Biochemist: The target is a toxin from Pseudomonadota, or possibly one domain of it: MPTINGWTVLAHPLFLDQWEKLIEAVDTLKAKKPGDYQKAADAKLLASLVQLVTVNVPSDPTASIYRQGATLGDDRKHWFRAKFGNGRFRLFFRYSSASKVIIFAWVNDENSLRTYGSKTDAYKVFKGMLDDGNPPDDWDTLHKEASDSKAVDRLEKASPPKP

The starting design is an 86-residue minibinder: DEAERKKEEAYEVFKEAAKYLSSKDPDEAEETLERLKRALEIVKELAENDDDLSDWIFLLAFKYLYEQVKQLKERMKSKEEKKKKQ

The two are predicted to dock like this:
């Protein structure tokens, strides 16, 4: 499992699905415009996620900038998010200081942007996903699903070679 | 392995540069950009010479980080010049 700044970094299969789809989209763009694809929105999104996942969040997942408070409900203050893309995107994650584990769970897409109070709002969508049990809100279940050997292998394949 | 060692060195530069964005020390900006530029050439060569998925993703992230540091340096330099004119 990758360890970054003393944190074990894991990703839930939901995030890994999004991550791999984004990689595939950028790879397609790279094939079409090999000298110019870096300017595309999807390429910038992927680059931002790599920086957040491998450096920014593991540098201090407890930082107050990641707190969403009670936006997901009073009983869900243990979920955090990193805003990026000029505030258009949120990367949702949890951490355990006791076990020094970070789990990245989900990122909103363009369909959930700019529609506050609707079913496409990032917080409303993620709250609904938690209500449906995927990702699980329970830490032990979330951790089990993120630490599955397939999930760990998927994350390591698409990460920089060494923490 | 020489390729693996080069990747590790480049990753350390990437981590340091990302932390620089948080510190925003203008005196370190030029050195950070020069280190990023050298590391970027290493990562570019690695990505061009293999089909490893992680190498081209790393190259992409490196280029974006370089641009972020460059833009931050230009903003800080412009801010300092306005203060001197006052």
């Amino acid at each position: 499992m990758p360890t970054i700044n003393g944190w074990t970094v894991l990703a839930h299969p939901l995030f890994l699905d999004q991550w791999e789809k984004l990689i595939e989209a950028v790879d397609t763009l790279k094939a079409k415009k090999p000298g110019d694809y870096q300017k595309a929105a999807d390429a910038k999104l992927l680059a931002s996620l790599v920086q957040l996942v491998t450096v920014n969040v593991p540098s201090d997942p407890t930082a107050s900038i990641y707190r969403q408070g009670a936006t997901l409900g009073d009983d869900r203050k243990h979920w955090f998010r990193a805003k990026f893309g000029n505030g258009r995107f949120r990367l949702f994650f949890r951490y355990s200081s006791a076990s020094k584990v970070i789990i990245f769970a989900w990122v909103n897409d363009e369909n959930s942007l700019r529609t506050y109070g609707s079913k496409t709002d990032a917080y409303k969508v993620f709250k609904g996903m938690l209500d449906d049990g995927n990702p699980p809100d329970d830490w032990d279940t979330l951790h089990k699903e993120a630490s599955d050997s397939k999930a760990v292998d998927r994350l390591e394949k698409a990460s920089p070679p060494k923490p | 392995d020489e390729a693996e060692r080069k990747k590790e060195e480049a990753y350390e530069v990437f981590k340091e540069a990302a932390k620089y964005l948080s510190s925003k020390d203008p005196d370190e900006a030029e050195e950070t950009l020069e280190r990023l530029k050298r590391a970027l050439e290493i990562v570019k060569e690695l990505a061009e010479n293999d089909d490893d998925l992680s190498d081209w993703i790393f190259l992409l992230a490196f280029k974006y980080l370089y641009e972020q540091v460059k833009q931050l340096k230009e903003r800080m330099k412009s801010k300092e010049e306005k203060k001197k004119k006052q």

Where do they meet?

Structural biologist: All structures and outcomes here are computed, with nothing measured. The binder's third helix, including Trp56, Ile57, Leu60 and Tyr64, lies across the target's helices around Ile23 and Leu46. Its first helix reaches the target's Val55 and proline-rich tail. Each round is compared with the reference, the best design so far.

Biochemist: What do Leu60Met, Ala61Lys and Gln68Tyr do to predicted affinity?

Structural biologist: They lower it sharply, leaving no reliable pose. In the reference, Leu60 rests against the target's Gln38, Ala43 and Leu46, Ala61 against Val50, and Gln68 grazes Gln51. A long, charged lysine may suit Val50 poorly, but the substitutions are not separated.

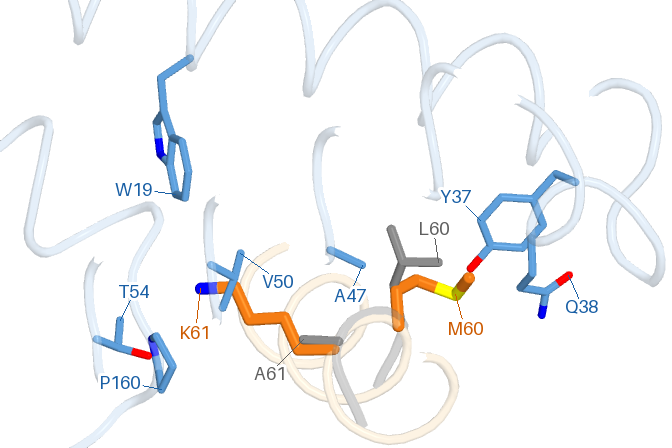
Leu60Met and Ala61Lys overlaid on the reference pose near target Gln38 and Val50, with old side chains gray, new ones orange and target residues blue. Each close-up shows one of several predicted models, with close polar atoms joined by dashes; only those that persist from model to model count as bonds in the text.

Biochemist: What consequence do Ala18Thr, Ser54Asn and Trp56Val have for modelled binding?

Structural biologist: It becomes much weaker, with no dependable placement. Ala18 originally touches the target's Val55, and Ser54 skims its tail. Trp56 spans the target's Ile23, Val26, Asp27, Lys30 and Leu46, a surface valine is probably too small to cover.

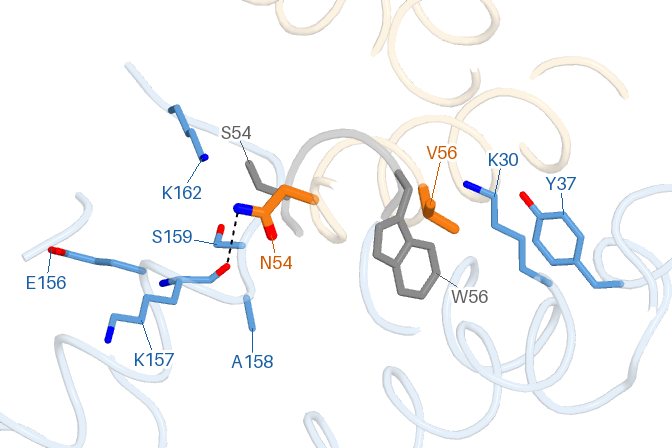
Trp56Val and Ser54Asn with target Lys30, Lys157 and Ser159.

Biochemist: Would Leu53Asp, Trp56Lys and Lys63Ser make a stronger or weaker candidate?

Structural biologist: Far weaker, the predictions suggest, and its position is unresolved. These replace the residues meeting the target's Ile23, the patch around Val26, and Gln38, respectively. Losing the broad indole ring is again a plausible cause.

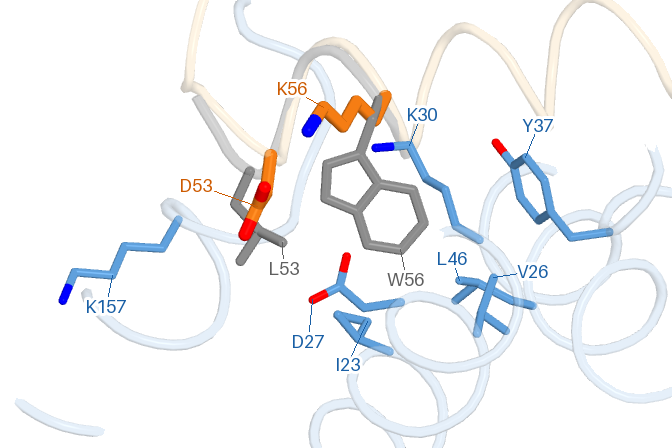
Trp56Lys and Leu53Asp overlaid on the reference pose beside target Ile23, Val26 and Lys30.

Biochemist: With Tyr11Arg, Lys15Gln and Gln68Glu, would the binder be expected to hold on more firmly?

Structural biologist: No, much less firmly, without a credible pose. Tyr11 hydrogen-bonds to the target's Thr54 backbone and leans on Lys162 and Pro163, while the other two make only glancing contact. Arginine may be unwelcome beside that lysine.

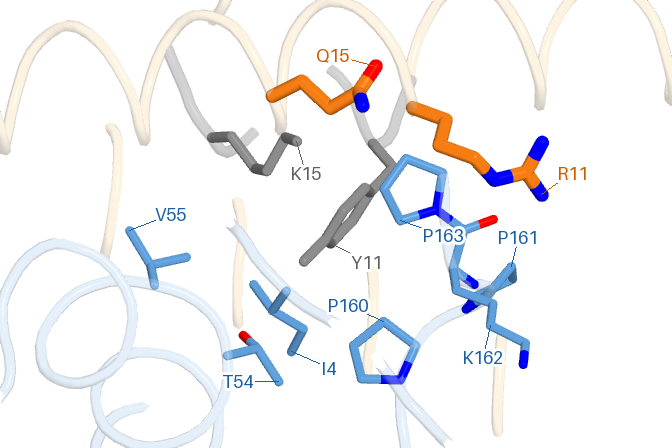
Tyr11Arg and Lys15Gln near target Thr54, Val55 and Lys162.

Biochemist: What's the predicted outcome of Tyr11Phe with Leu65Glu?

Structural biologist: A large reduction, with no trustworthy arrangement. Phenylalanine keeps the ring but lacks the hydroxyl, and glutamate puts a charge where Leu65 brushes the target's Gln51. This round alone cannot say which matters.

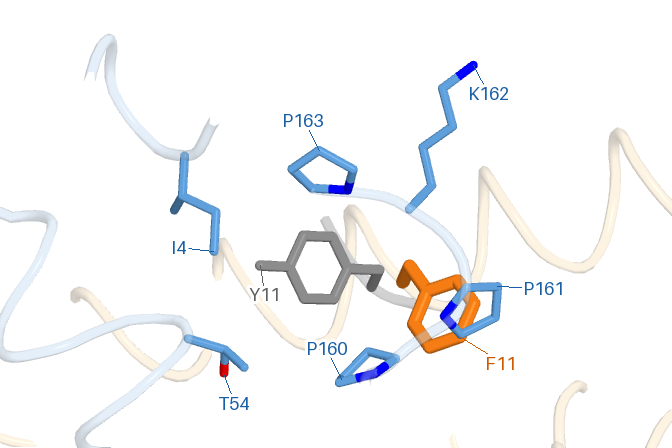
Tyr11Phe overlaid on the reference pose near target Thr54 and Pro163.

Biochemist: Is the Lys19Asp, Ser54Asn version predicted to beat the reference?

Structural biologist: No, it's far poorer and cannot be placed reliably. Lys19 only grazes the target's Ser59, and Ser54 its Lys157 and Ser159. Such faint contacts don't explain the loss.

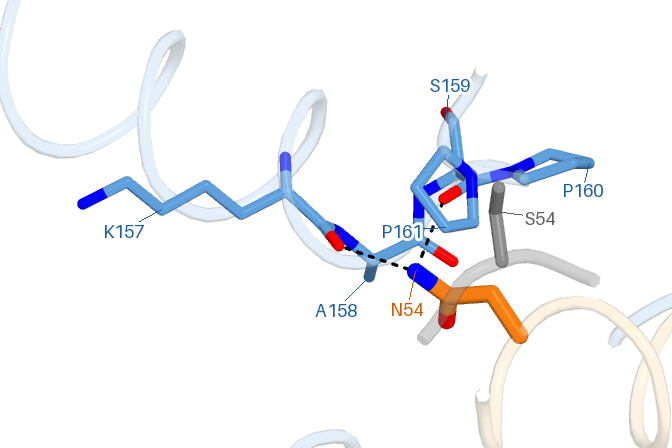
Ser54Asn beside target Lys157, Ala158 and Ser159.

Biochemist: What do Tyr11Met and Leu65Phe do to computed affinity?

Structural biologist: It drops steeply, and the pose becomes uncertain. Methionine removes the flat ring lying against the target's tail, while phenylalanine adds rigid bulk near its Gln51. Either could disturb the fit.

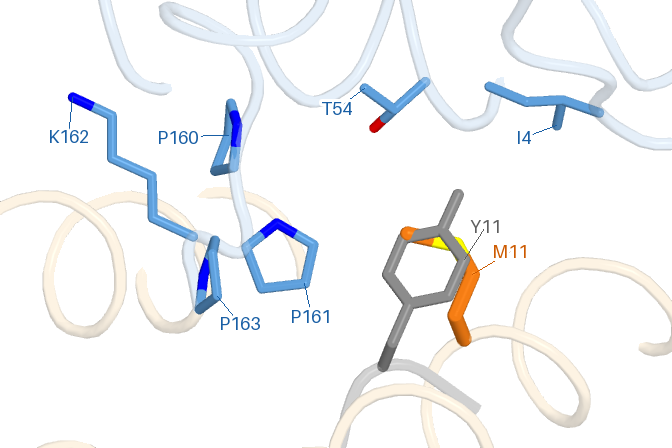
Tyr11Met with target Thr54, Lys162 and Pro163.

Biochemist: How do Tyr11Leu and Glu12Tyr affect predicted binding?

Structural biologist: It becomes much weaker, again without a settled pose. Glu12 hardly reaches the target's Pro163, whereas Tyr11 lies against it. Aromatic rings stack well on proline, so leucine may be a poor stand-in.

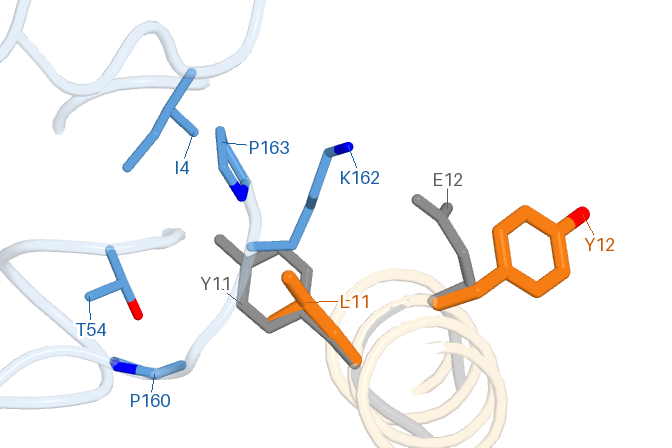
Tyr11Leu and Glu12Tyr overlaid on the reference pose near target Lys162 and Pro163.

Biochemist: Is Ala18Tyr with Gln68Glu a stronger or weaker candidate?

Structural biologist: Far weaker in the modelling, with no convincing complex. Ala18 already touches the target's Val55, so tyrosine might crowd it, although the new charge near the target's Gln51 could also contribute.

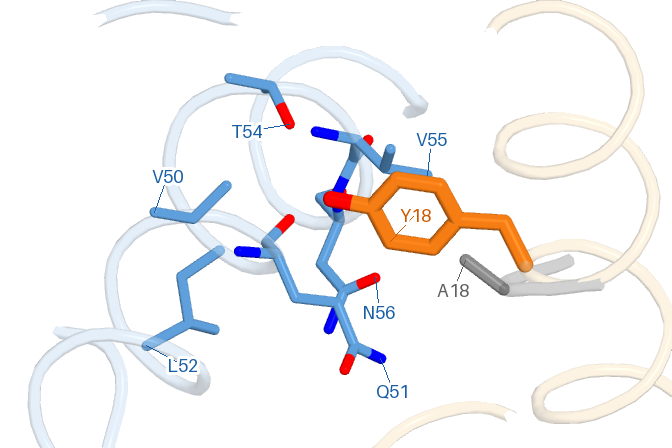
Ala18Tyr overlaid on the reference pose beside target Gln51 and Val55.

Biochemist: Would Tyr11Phe and Ala61Asn give a firmer predicted hold?

Structural biologist: No, a much looser one, with the placement unclear. Besides the loss of Tyr11's hydroxyl, a polar amide replaces the methyl facing the target's Val50. That nonpolar spot may offer asparagine no hydrogen-bond partner.

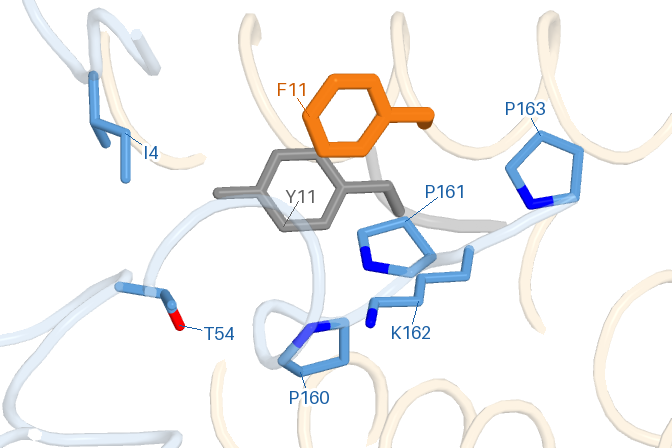
Tyr11Phe near target Ile4, Thr54 and Pro163.

Biochemist: What's the computed outcome of Tyr11Phe with Leu65Gln?

Structural biologist: An improvement, making this the reference. Phe11 gives up the backbone hydrogen bond but nestles against the target's Thr54, Val55 and Pro163. Gln65 hydrogen-bonds to the target's Gln51, which leucine only brushed. This design differs from the Tyr11Phe, Leu65Glu variant only at position 65, so the predictions prefer a neutral amide there to a carboxylate.

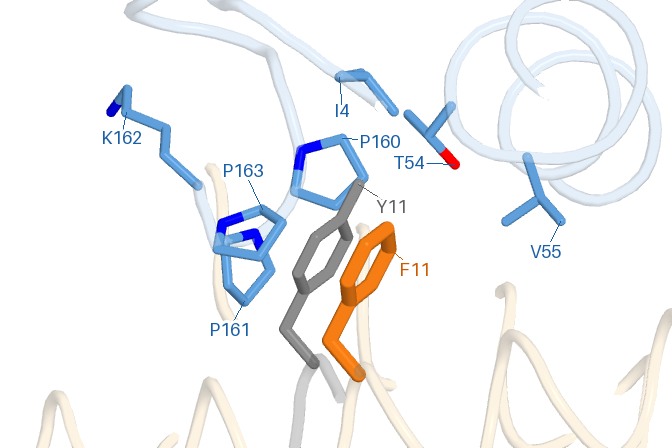
Tyr11Phe with target Thr54, Val55 and Pro163.

Biochemist: Are Phe14His and Ala61Val expected to improve on that reference?

Structural biologist: No, they make a poorer binder. His14 keeps phenylalanine's contacts with the target's Gln51 and Val55 and adds a hydrogen bond to Thr54, while Val61 still meets Val50. But the binder's Phe11 loses Thr54 and Val55, perhaps costing more than the new bond repays.

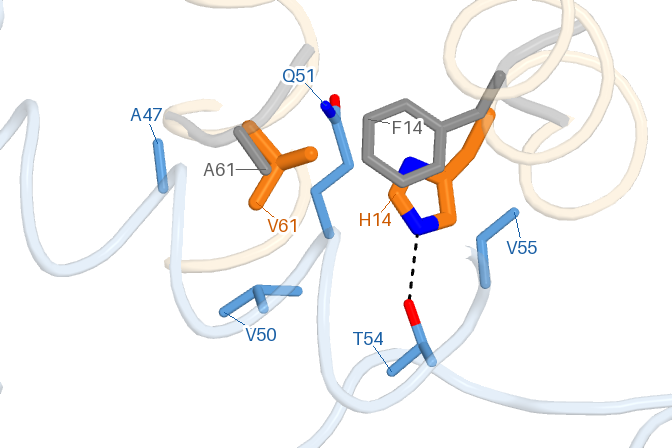
Phe14His and Ala61Val with target Val50, Gln51, Thr54 and Val55.

Biochemist: What do Leu40Ile and Trp56Gln do to predicted affinity?

Structural biologist: They lower it. Position 40, in the binder's second helix, has no lasting target contact either way. Gln56 trades tryptophan's broad coverage for a hydrogen bond to the target's Lys30, and the lost nonpolar burial is the likelier cause.

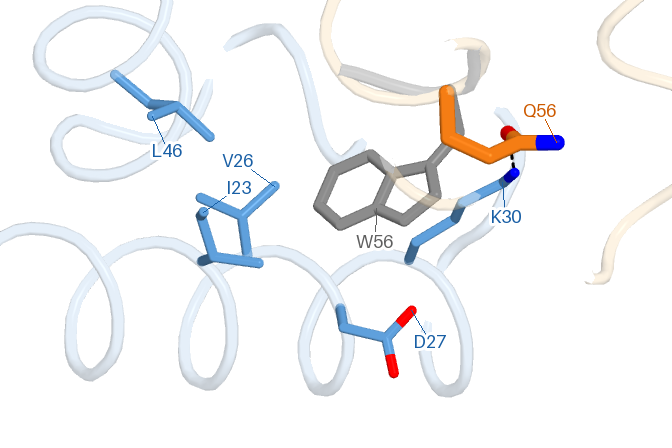
Trp56Gln with target Ile23, Val26, Lys30 and Leu46.

Biochemist: What follows for modelled binding from Leu53Arg and Lys63Gln?

Structural biologist: It becomes stronger, and both carry forward. Leu53 touches the target's Ala158 in the current reference, whereas Arg53 lies along Ile23 and forms a salt bridge with Glu24. Gln63 has less contact with the target's Gln38 than lysine did. Arginine's greasy stem and charged tip seem well suited, though its share isn't isolated.

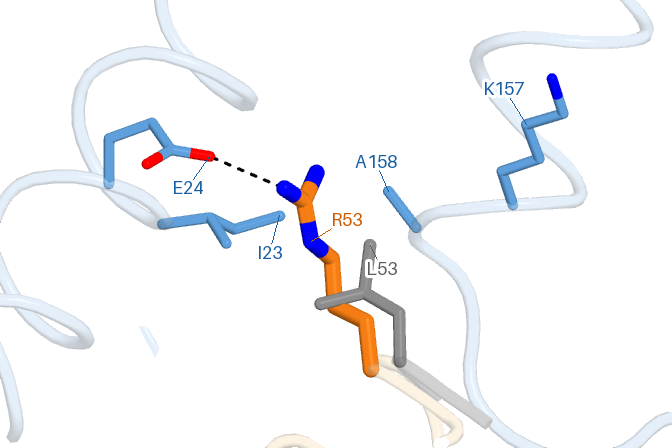
Leu53Arg with target Ile23, Glu24 and Ala158.

Biochemist: Would Arg35Met and Ser54Arg make a stronger or weaker candidate?

Structural biologist: Stronger, by prediction, so this becomes the reference. Ser54 merely skims the target's tail, but Arg54 extends along Lys157, Ala158 and Ser159 and hydrogen-bonds to the Glu156 backbone. That reach probably helps. Position 35, in the second helix, makes no steady target contact, though it could act indirectly.

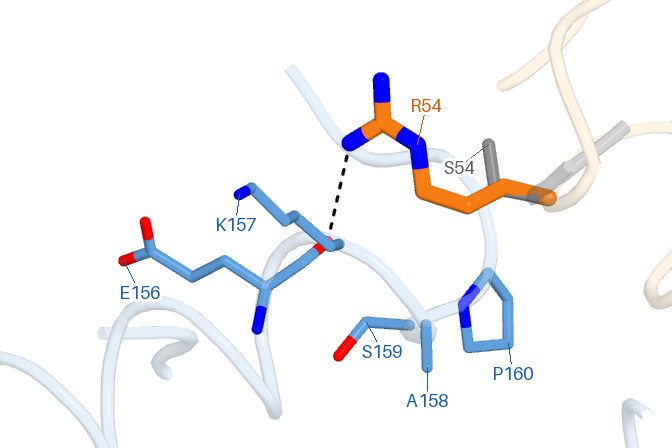
Ser54Arg with target Glu156, Lys157, Ala158 and Ser159.

Biochemist: Would Lys7Thr, Phe14Met and Gln65Met be expected to tighten the hold?

Structural biologist: Yes, and all three are kept. Thr7 touches the target's Pro161, where lysine now has no stable contact. Met14 retains the target's Val55 but gives up Val50 and Gln51, and Met65 rests against Gln51 instead of hydrogen-bonding. The binder's Phe11 also reaches the target's Ile4, while its Asp50 and Asp52 engage Lys162. A better-seated tail may explain the gain, with no single substitution taking credit.

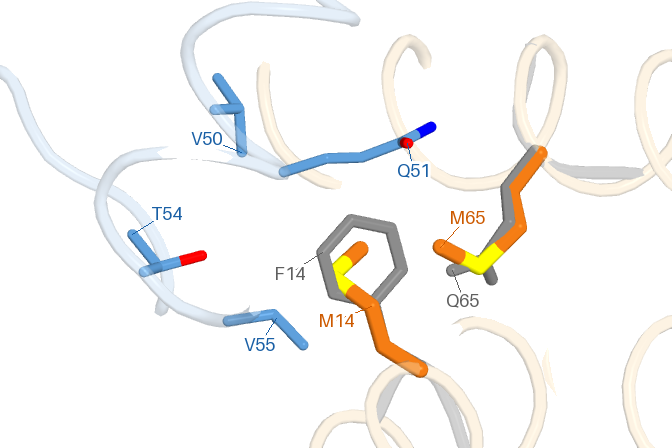
Phe14Met and Gln65Met with target Val50, Gln51 and Val55.

Biochemist: What's the predicted outcome of Trp56Ser with Tyr64Asn?

Structural biologist: A large reduction. Ser56 has just a hydrogen bond to the target's Lys30. Tyr64 covers the target's Lys44, Ala47 and Ser48, but asparagine keeps only Ala47. The binder's loop also releases Lys162. Removing both rings probably strips away too much buried surface.

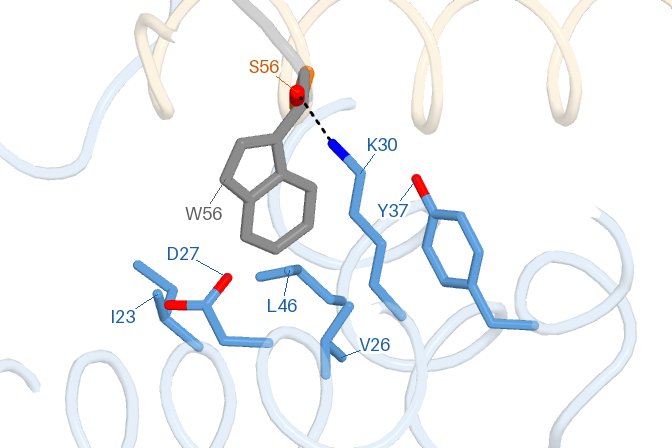
Trp56Ser with target Ile23, Val26, Lys30 and Leu46.

Biochemist: Is the Thr7Leu, Ile57Tyr version a better binder in the predictions?

Structural biologist: No, it's far poorer. Leu7 loses the target's Pro161. Tyr57 keeps isoleucine's contacts with the target's Ile23 and Leu46 and hydrogen-bonds to Asp27, but loses Pro160. The binder's Asp50 and Asp52 also let go of Lys162, suggesting that the bulkier side chains displace the tail.

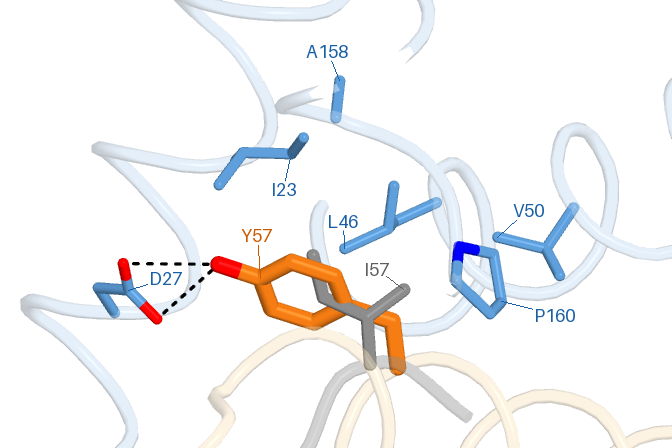
Ile57Tyr with target Ile23, Asp27, Leu46 and Pro160.

Biochemist: Which design is best overall?

Structural biologist: The reference set by Lys7Thr, Phe14Met and Gln65Met, which has a confidently modelled interface and is predicted to bind far better than the start: DEAERKTEEAFEVMKEAAKYLSSKDPDEAEETLEMLKRALEIVKELAENDDDRRDWIFLLAFQYMYEQVKQLKERMKSKEEKKKKQ

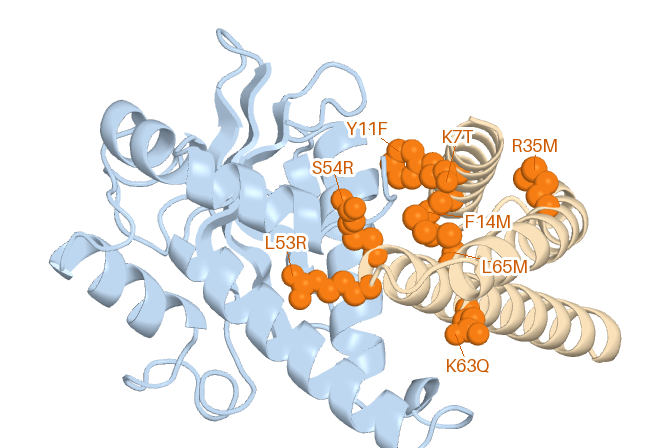
The final complex, with the target pale blue, the binder pale orange and side chains that differ from the start as orange spheres.

Biochemist: What does this target want from a binder?

Structural biologist: The predictions favor a largely nonpolar third helix. Trp56, Ile57 and Leu60 cover the target's Ile23 and Leu46 patch, small Ala61 faces Val50, and Tyr64 lies over Ala47. On the first helix, Phe11 and Met14 meet the target's Val55, and a neutral Met65 or Gln65 on the third suits its Gln51.

For the target's tail, they favor a short Thr7 and an aromatic Phe58 against the prolines, Arg53 and Arg54 reaching backbone atoms, and acidic Asp50 near Lys162. In the final model, Arg53 bonds to the target's Lys157 backbone, so its earlier salt bridge looks dispensable.

Most substitutions came in groups, so the cautions are inferences. The predictions argue against replacing Trp56, removing the ring at 11, enlarging 57 or 61, placing glutamate at 65, or trading broad packing for an isolated hydrogen bond.